The target is pyruvate formate lyase activating enzyme from Demequina. The site is a mostly helical surface with exposed aromatic and proline side chains, bordered by charged ones.

Target sequence: MTTTEIDLTAIASQTADSLVIADFLSSCTHAWPGRIAATVTLQGCPWLCAYCGTPESHDPTGEGTVAWQRVREQLESHRGLVDAVVFGGGEPARQDGLLPAIREARALGYAVGLHTMGAHPGRLASVIPSVDWVRFDLKGTPGMYEHITGSDTAGFQAWASLEAIHESGVDYEVQLIVDPTVHTRENVLATVREVIHRGFHAPVLQQPRRAGASAGYRRALRNRGLYDVISHEDLPDLARR

Starting binder: MNERLKKIAKELEKMTDFDEIIAYQKENGLEVDEIEEAAFEAFSEKYDSDTIEDFYLYLKMVLKNN

This is the structural model for those sequences.
Amino acid sequence: MTTTEIDLTAIASQTADSLVIADFLSSCTHAWPGRIAATVTLQGCPWLCAYCGTPESHDPTGEGTVAWQRVREQLESHRGLVDAVVFGGGEPARQDGLLPAIREARALGYAVGLHTMGAHPGRLASVIPSVDWVRFDLKGTPGMYEHITGSDTAGFQAWASLEAIHESGVDYEVQLIVDPTVHTRENVLATVREVIHRGFHAPVLQQPRRAGASAGYRRALRNRGLYDVISHEDLPDLARR
Amino acid sequence: MNERLKKIAKELEKMTDFDEIIAYQKENGLEVDEIEEAAFEAFSEKYDSDTIEDFYLYLKMVLKNN
Repeated sequence: MTTTEIDLTAIASQTADSLVIADFLSSCTHAWPGRIAATVTLQGCPWLCAYCGTPESHDPTGEGTVAWQRVREQLESHRGLVDAVVFGGGEPARQDGLLPAIREARALGYAVGLHTMGAHPGRLASVIPSVDWVRFDLKGTPGMYEHITGSDTAGFQAWASLEAIHESGVDYEVQLIVDPTVHTRENVLATVREVIHRGFHAPVLQQPRRAGASAGYRRALRNRGLYDVISHEDLPDLARR
Repeated sequence: MNERLKKIAKELEKMTDFDEIIAYQKENGLEVDEIEEAAFEAFSEKYDSDTIEDFYLYLKMVLKNN
């Protein structure tokens, strides 16, 4: 913008009402360990994972299913019943309305959590000061990301985001979904070792999720899970969900 | 343009392994500022400014504690 011009599109997109929301749950016991939280699933992700297809909430062209105004009304009416809100979805930092929505939730008295895969380190860094907890979805070492996501910048973006989360001092968890369609034992071990070597929080190992997944992904996954990649003897000190 | 920085930038473009970058720094006697400047040069023709900043943050993480 020149010193005399205003980008009206950018201004319009910087309110919470601009959010495209794929789903809203008024309470969830799994989004933030130790809390019962409302969840706001934002539409769209900049990455295209090769093996799982595009979940309905990850399509950046999706129109969403609920307006922020409706979410705001639900949060207002449920104060005292649920005391936390988690923003997630595809990649929530993709939408400019995220920070304004976080501020609205905080003004209502909610603690705020964020689920992110870290596609936008700069945007994430601007949001973190308003967030109480982060779950970071780590996919692998930096070199694994192009194959997993289709993006040749995703690896360094994700790891820069993890560093920003760590350096901010925000409370956070690193989640590593151990997925037999993309992971080997060796690259899971290498990923965990690098996380620990860098002094980041030790990852929580997670089963791949079949619910809501595309038919193509479910066929590729078959009946496999975390223990088809690593054994109980591997990484014995890490939590598993 | 510093021809040394151009050479460094071209080598860094090839590297995605943390230990490889650290080893390169040590083997060539490079200052941290030189690596950072070369990183911006390596990506300036290929990516927009936000992506270059993302890569700067990534290299800063990799080179920390060297």

All structures and outcomes here are computed, so read every effect on binding as a prediction.

The binder has 66 residues, so any higher number belongs to the target. Its fourth helix lies across the site, with T51, D54, F55 and Y58 around target F156, M61 against W159, and K64 paired with E163 and E167. Each round alters the template, meaning the best design so far.

Q: Can F40Y with N65H be regarded as beneficial for engaging the target?

A: No, the pair is predicted to be inconsequential. Position 40, in helix 3, makes no steady target contact with either ring. In the terminal loop, H65 reaches target R198 where asparagine had no lasting partner, but binder F18 loses P142. The gain and loss may cancel, and the template stays.

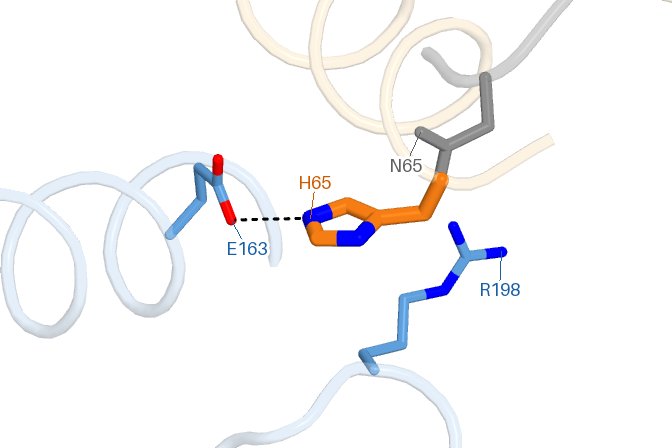
N65H near target E163 and R198, with the old side chain gray, the new one orange and the target's residues blue. Here and below, any dashes link polar atoms that lie close in one sampled model; the text counts only contacts that most of the models share.

Q: Would D54I and V62W be worth keeping?

A: No, predicted binding declines sharply, and the binder has no reliable placement. In helix 4, D54 rests against P121, F156 and Q157 and hydrogen-bonds to Q157, which an isoleucine side chain cannot do. V62 only grazes R198, and tryptophan may be too bulky there. Either substitution could be responsible.

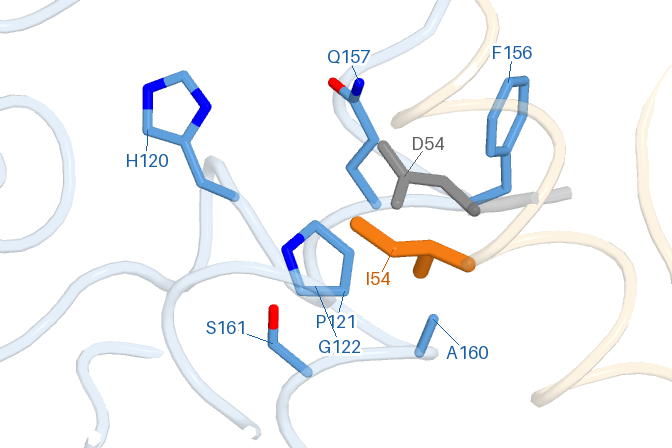
D54I overlaid on the earlier pose, near target P121, F156 and Q157.

Q: Do Y58N, V62F and K64N disrupt association with the target?

A: Yes, modelled association is severely disrupted, leaving no convincing complex. Y58 spreads its ring over P142, F156 and W159, a surface that small, polar asparagine is ill suited to cover. K64N also removes the charge behind two salt bridges, while V62F adds bulk.

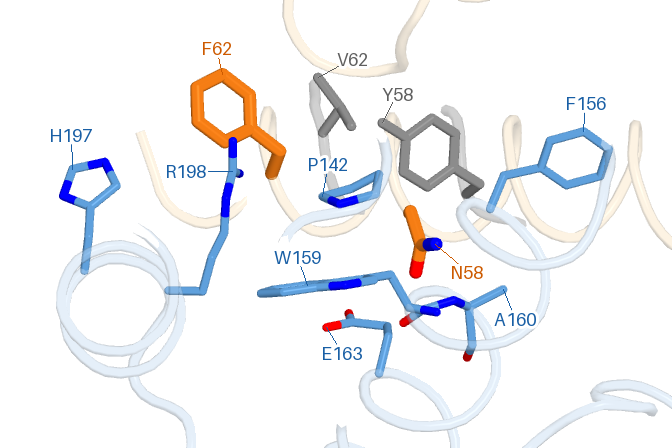
Y58N and V62F overlaid on the earlier pose, near target F156, W159 and R198.

Q: How would you characterise the outcome of Y47L with V62Y?

A: Predicted binding is greatly impaired, with no dependable pose. Y47, in the loop before helix 4, hydrogen-bonds to D152 and leans on T153, and leucine has neither its hydroxyl nor its flat ring. Position 62 has now taken three aromatics in three failing variants, which hints at limited room.

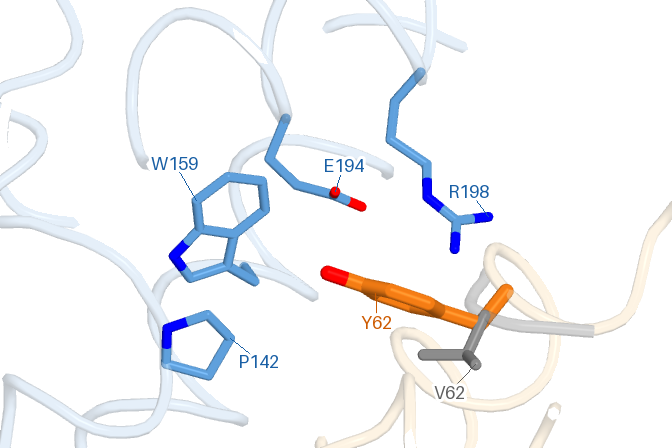
V62Y overlaid on the earlier pose, near target W159, E194 and R198.

Q: Are F18L and D54G beneficial?

A: No, they are predicted to be highly detrimental, and the docking becomes uncertain. F18, in helix 2, sits against P142, and leucine offers less surface. Glycine removes the side chain that bonds to Q157 and tends to loosen a helix too.

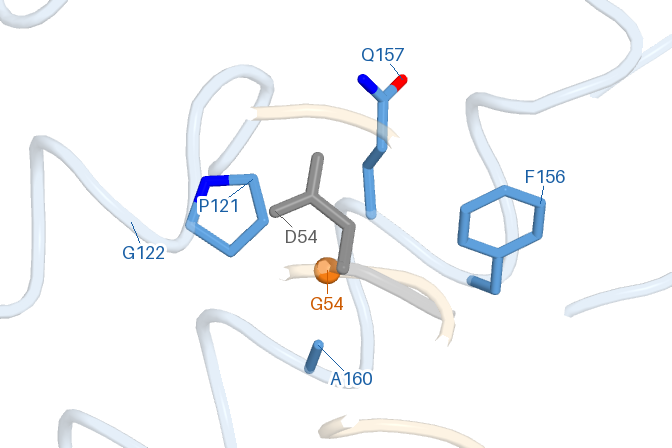
D54G near target P121, F156 and Q157.

Q: If F18Y, I22V and V62P were adopted, would they be worth keeping?

A: No, expected binding falls steeply, and no trustworthy pose emerges. Tyrosine adds a hydroxyl to the ring that meets P142, while I22, also in helix 2, has no regular target partner. Proline lacks the backbone NH a helix needs, so distortion of helix 4 is a plausible cause.

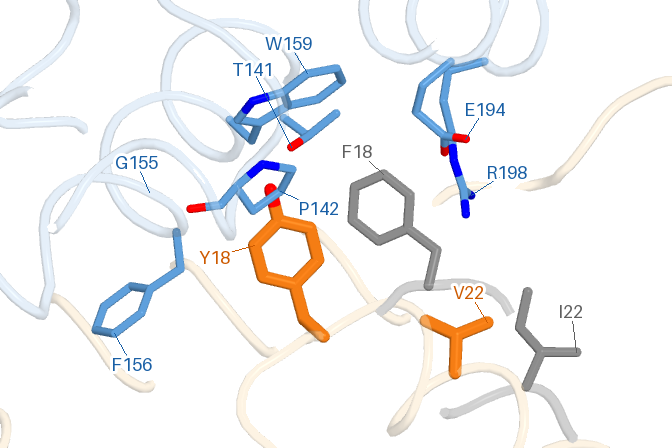
F18Y and I22V overlaid on the earlier pose, near target P142, F156 and W159.

Q: Do A39L, S49K and N65H disrupt association?

A: No, association is predicted to be promoted, and this becomes the template. Positions 39 (helix 3) and 49 (helix 4) make no steady target contact before or after. H65 just brushes R198, and F18 leaves P142, now lying against F156. These contacts do not explain the gain, though leucine and lysine might stabilise the binder itself.

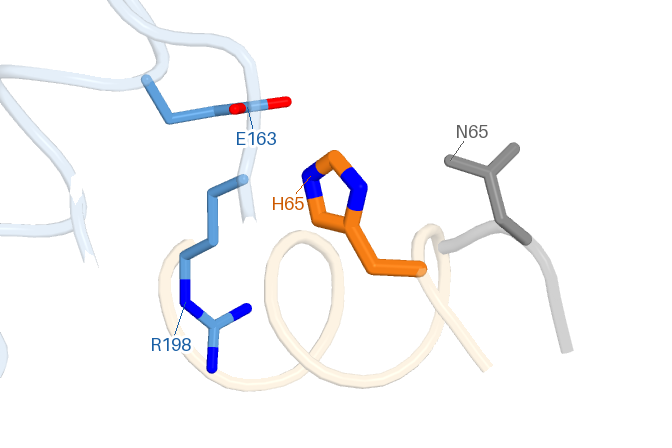
N65H near target E163 and R198.

Q: What is the binding outcome of D54E with Y58F?

A: Binding is heavily impaired in the prediction, with no credible docking. Both substitutions look conservative, but both neighbour F156. Glutamate keeps the charge while adding a carbon, perhaps misplacing the group that bonds to Q157. Phenylalanine keeps the ring at 58 but drops its hydroxyl.

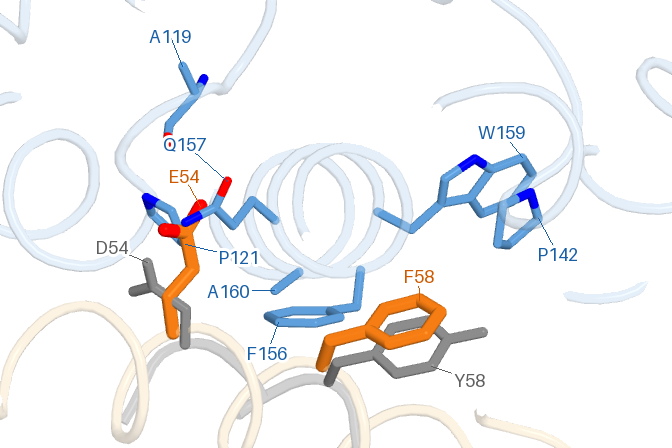
D54E and Y58F overlaid on the earlier pose, near target F156, Q157 and W159.

Q: Can T51S with L57F be considered beneficial?

A: No, the pair is computed to be very detrimental, and the pose is unresolved. Serine lacks the methyl group that probably helps T51 fit against T153 and F156. L57, further along helix 4, only skims P121 and A160, and a rigid ring there may crowd the interface.

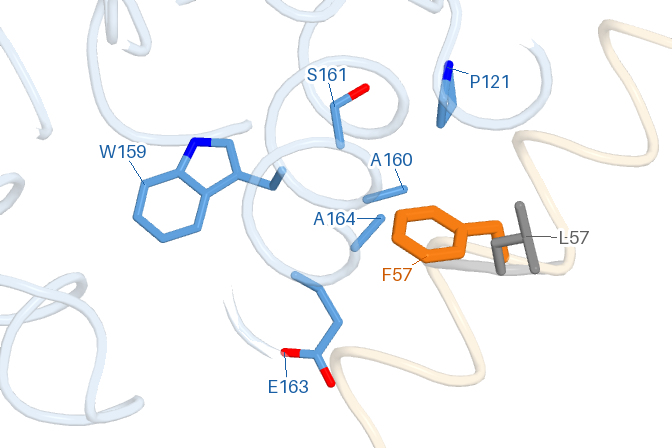
L57F overlaid on the earlier pose, near target P121, A160 and A164.

Q: Would F18A and L57F be worth keeping?

A: No, predicted binding declines. A18 still touches F156, and F57 reaches P121, G122, A125 and A164, but the binder shifts. Y58 gains A160 and a hydrogen bond to E163, and M61 gains A164. Meanwhile T51 and D54 lose F156, and Y58 loses P142. The new contacts apparently cannot replace the original fit.

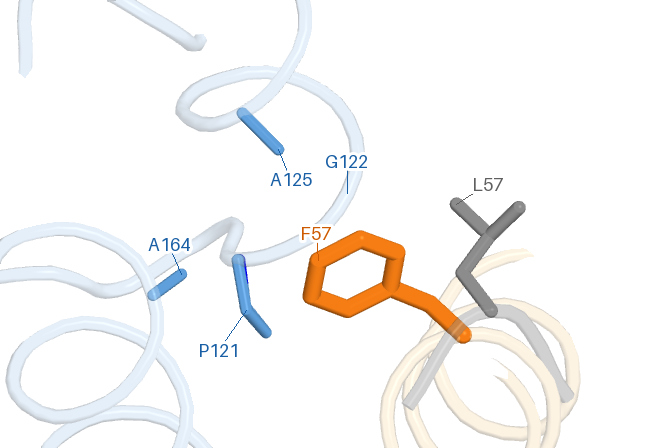
L57F near target P121, G122, A125 and A164, with the old binder laid onto the new pose.

Q: Do M61K and K64A disrupt the binder's association?

A: Yes, it is badly disrupted in the model, which finds no secure placement. M61 lies against W159, E163 and R198, so lysine would put a positive charge beside an aromatic ring and an arginine. Alanine at 64 gives up the salt bridges to E163 and E167.

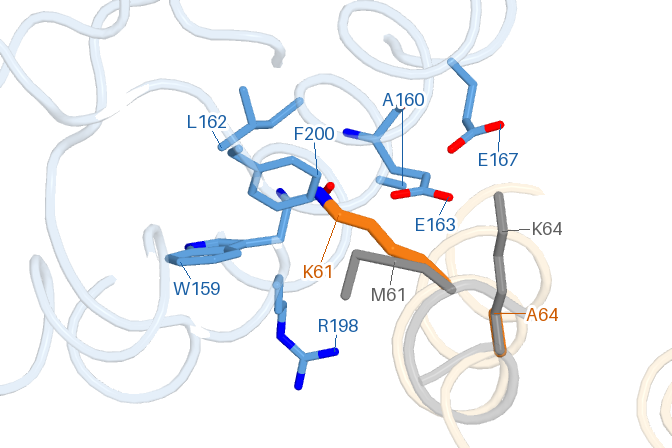
M61K and K64A overlaid on the earlier pose, near target W159, E163, E167 and R198.

Q: How would you characterise D54N with F55W?

A: Predicted binding is much impaired, with no firm pose. Asparagine retains aspartate's size but removes the charge and changes the hydrogen bonding on offer to Q157. Next door, tryptophan may overfill the space where F55 meets F156.

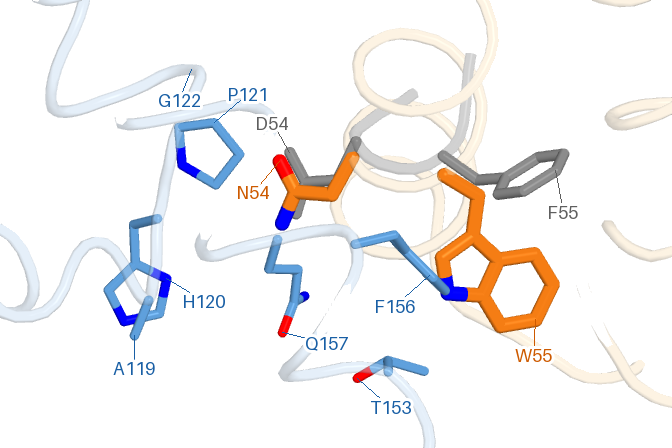
D54N and F55W overlaid on the earlier pose, near target T153, F156 and Q157.

Q: Is D54E with F55W beneficial?

A: No, it is expected to be strongly detrimental, again without a reliable pose. The charge at 54 is kept, but both side chains grow where they meet F156. Every replacement for D54 has fared badly, although none was tried alone.

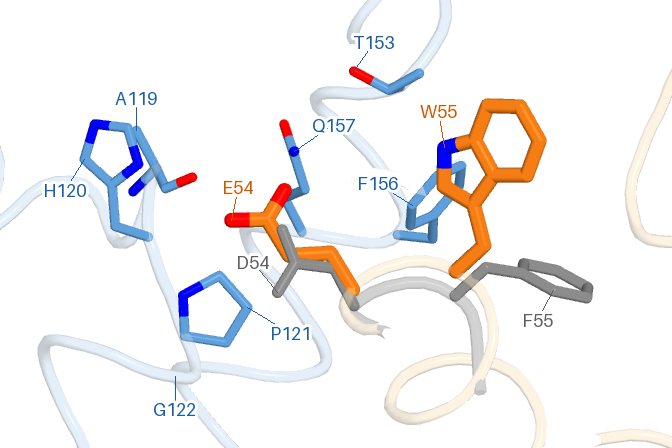
D54E and F55W overlaid on the earlier pose, near target P121, F156 and Q157.

Q: Would Y47F and F55W be worth adopting?

A: No, computed binding drops a long way, and the placement is doubtful. Phenylalanine at 47 cannot hydrogen-bond to D152. However, F55W now does poorly even with D54 intact, which strengthens the suspicion that it fits badly against F156.

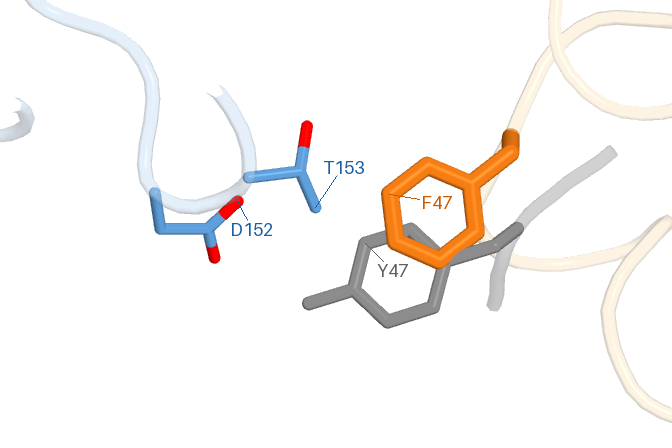
Y47F near target D152 and T153.

Q: Do Y47W and E53Y disrupt association?

A: No, predicted association is promoted, and both enter the template. W47 gives up the D152 hydrogen bond, yet its broader ring covers F156 as well as T153. That bond therefore seems dispensable, at least with this extra packing. Position 53 in helix 4 has no steady target contact either way.

Elsewhere, binder T16 picks up P142 and G143, F18 moves from F156 back to P142, and M61 loses R198. W47 is the likelier contributor, but it is not tested alone.

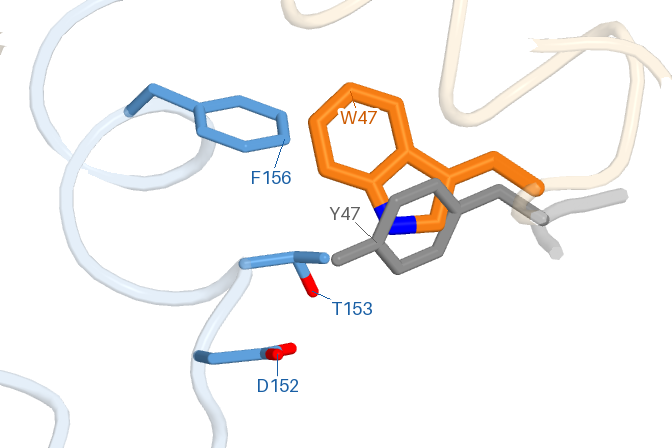
Y47W near target D152, T153 and F156.

Q: What is the binding outcome of F40Y with D50E?

A: Predicted binding improves, and both are carried forward. D50, early in helix 4, has no steady partner, whereas the longer glutamate forms a salt bridge with R123. Y40 still makes no lasting target contact, and T16 loses P142. The salt bridge is the likely reason, since F40Y also appeared in the neutral first round.

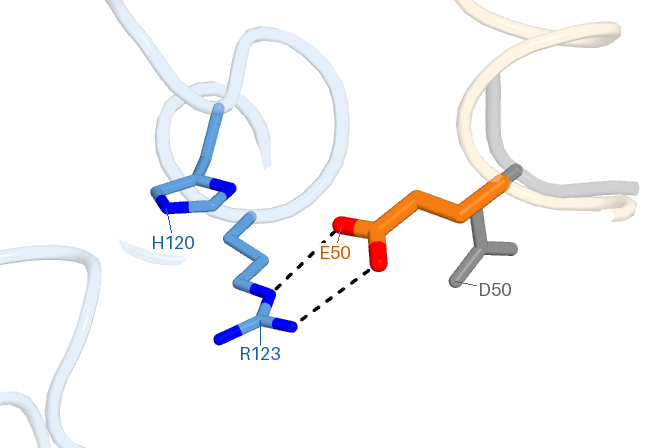
D50E near target H120 and R123.

Q: Can N2S and K60R be regarded as beneficial?

A: No, they are predicted to be detrimental. Neither position 2 (helix 1) nor 60 (helix 4) holds a target contact before or after. Still, T16 loses G143, and F18 trades W159 and E194 for F156, so the effect is presumably indirect.

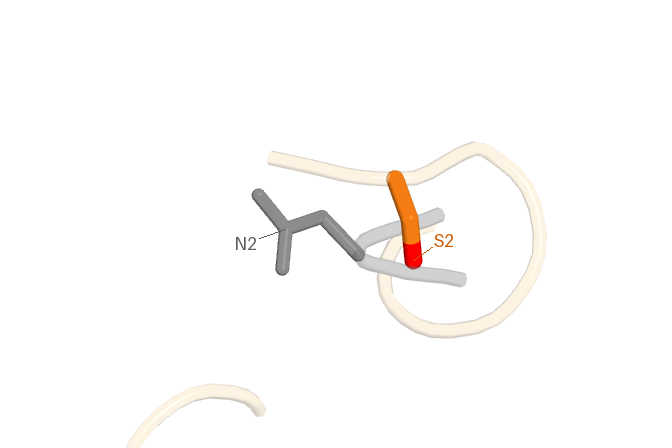
N2S, with the old binder laid onto the new pose and no target residue close enough to draw.

Q: Would E36K and E45D be worth keeping?

A: No, modelled binding declines. Both sit in helix 3 without steady target contacts, old or new. T16 again loses G143, and F18 leaves P142 and W159 for F156. Reversing one charge and shortening another side chain may unsettle the binder, but the contacts do not show how.

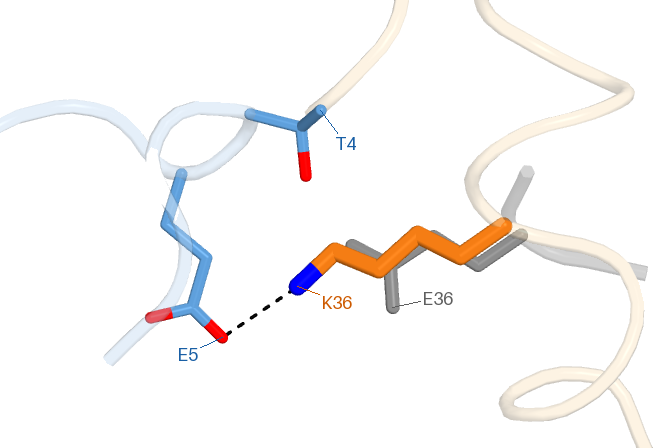
E36K near target T4 and E5.

The best design comes from round 16 and carries A39L, F40Y, Y47W, S49K, D50E, E53Y and N65H. It is predicted to bind far better than the start, with a confidently modelled interface.

Final binder: MNERLKKIAKELEKMTDFDEIIAYQKENGLEVDEIEEALYEAFSEKWDKETIYDFYLYLKMVLKHN

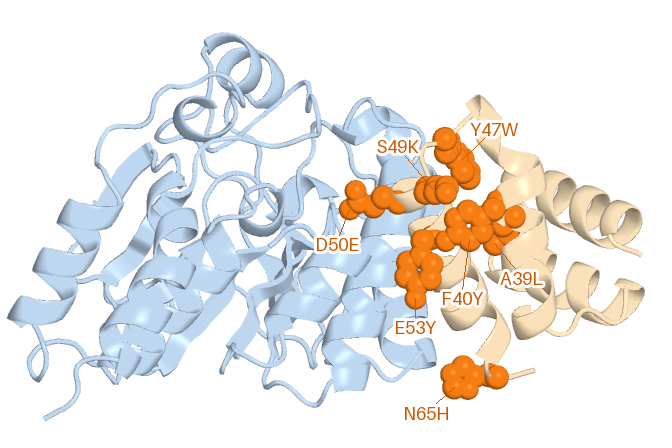
The final complex, with the target pale blue, the binder pale orange and side chains that differ from the start as orange spheres.

For this target, the predictions favor close packing around F156 and W159. On the binder, that means a broad aromatic at 47, threonine at 51, phenylalanine at 55, tyrosine at 58 and methionine at 61. F18 adds a ring against P142, W159, E194 and R198, with T16 nearby on G143. The favored polar anchors are a short aspartate at 54 for Q157, a longer glutamate at 50 for R123, and lysine at 64 for E163 and E167. Binder M61 and V62 also form backbone hydrogen bonds with R198.

The predictions disfavor replacing D54, enlarging 55 or 57, putting aromatics or proline at 62, and removing the charge at 64. Because the substitutions always come in groups, these are patterns rather than isolated effects. Overall, the modelled gains come from leaving the centre of the interface intact and making changes around its edge.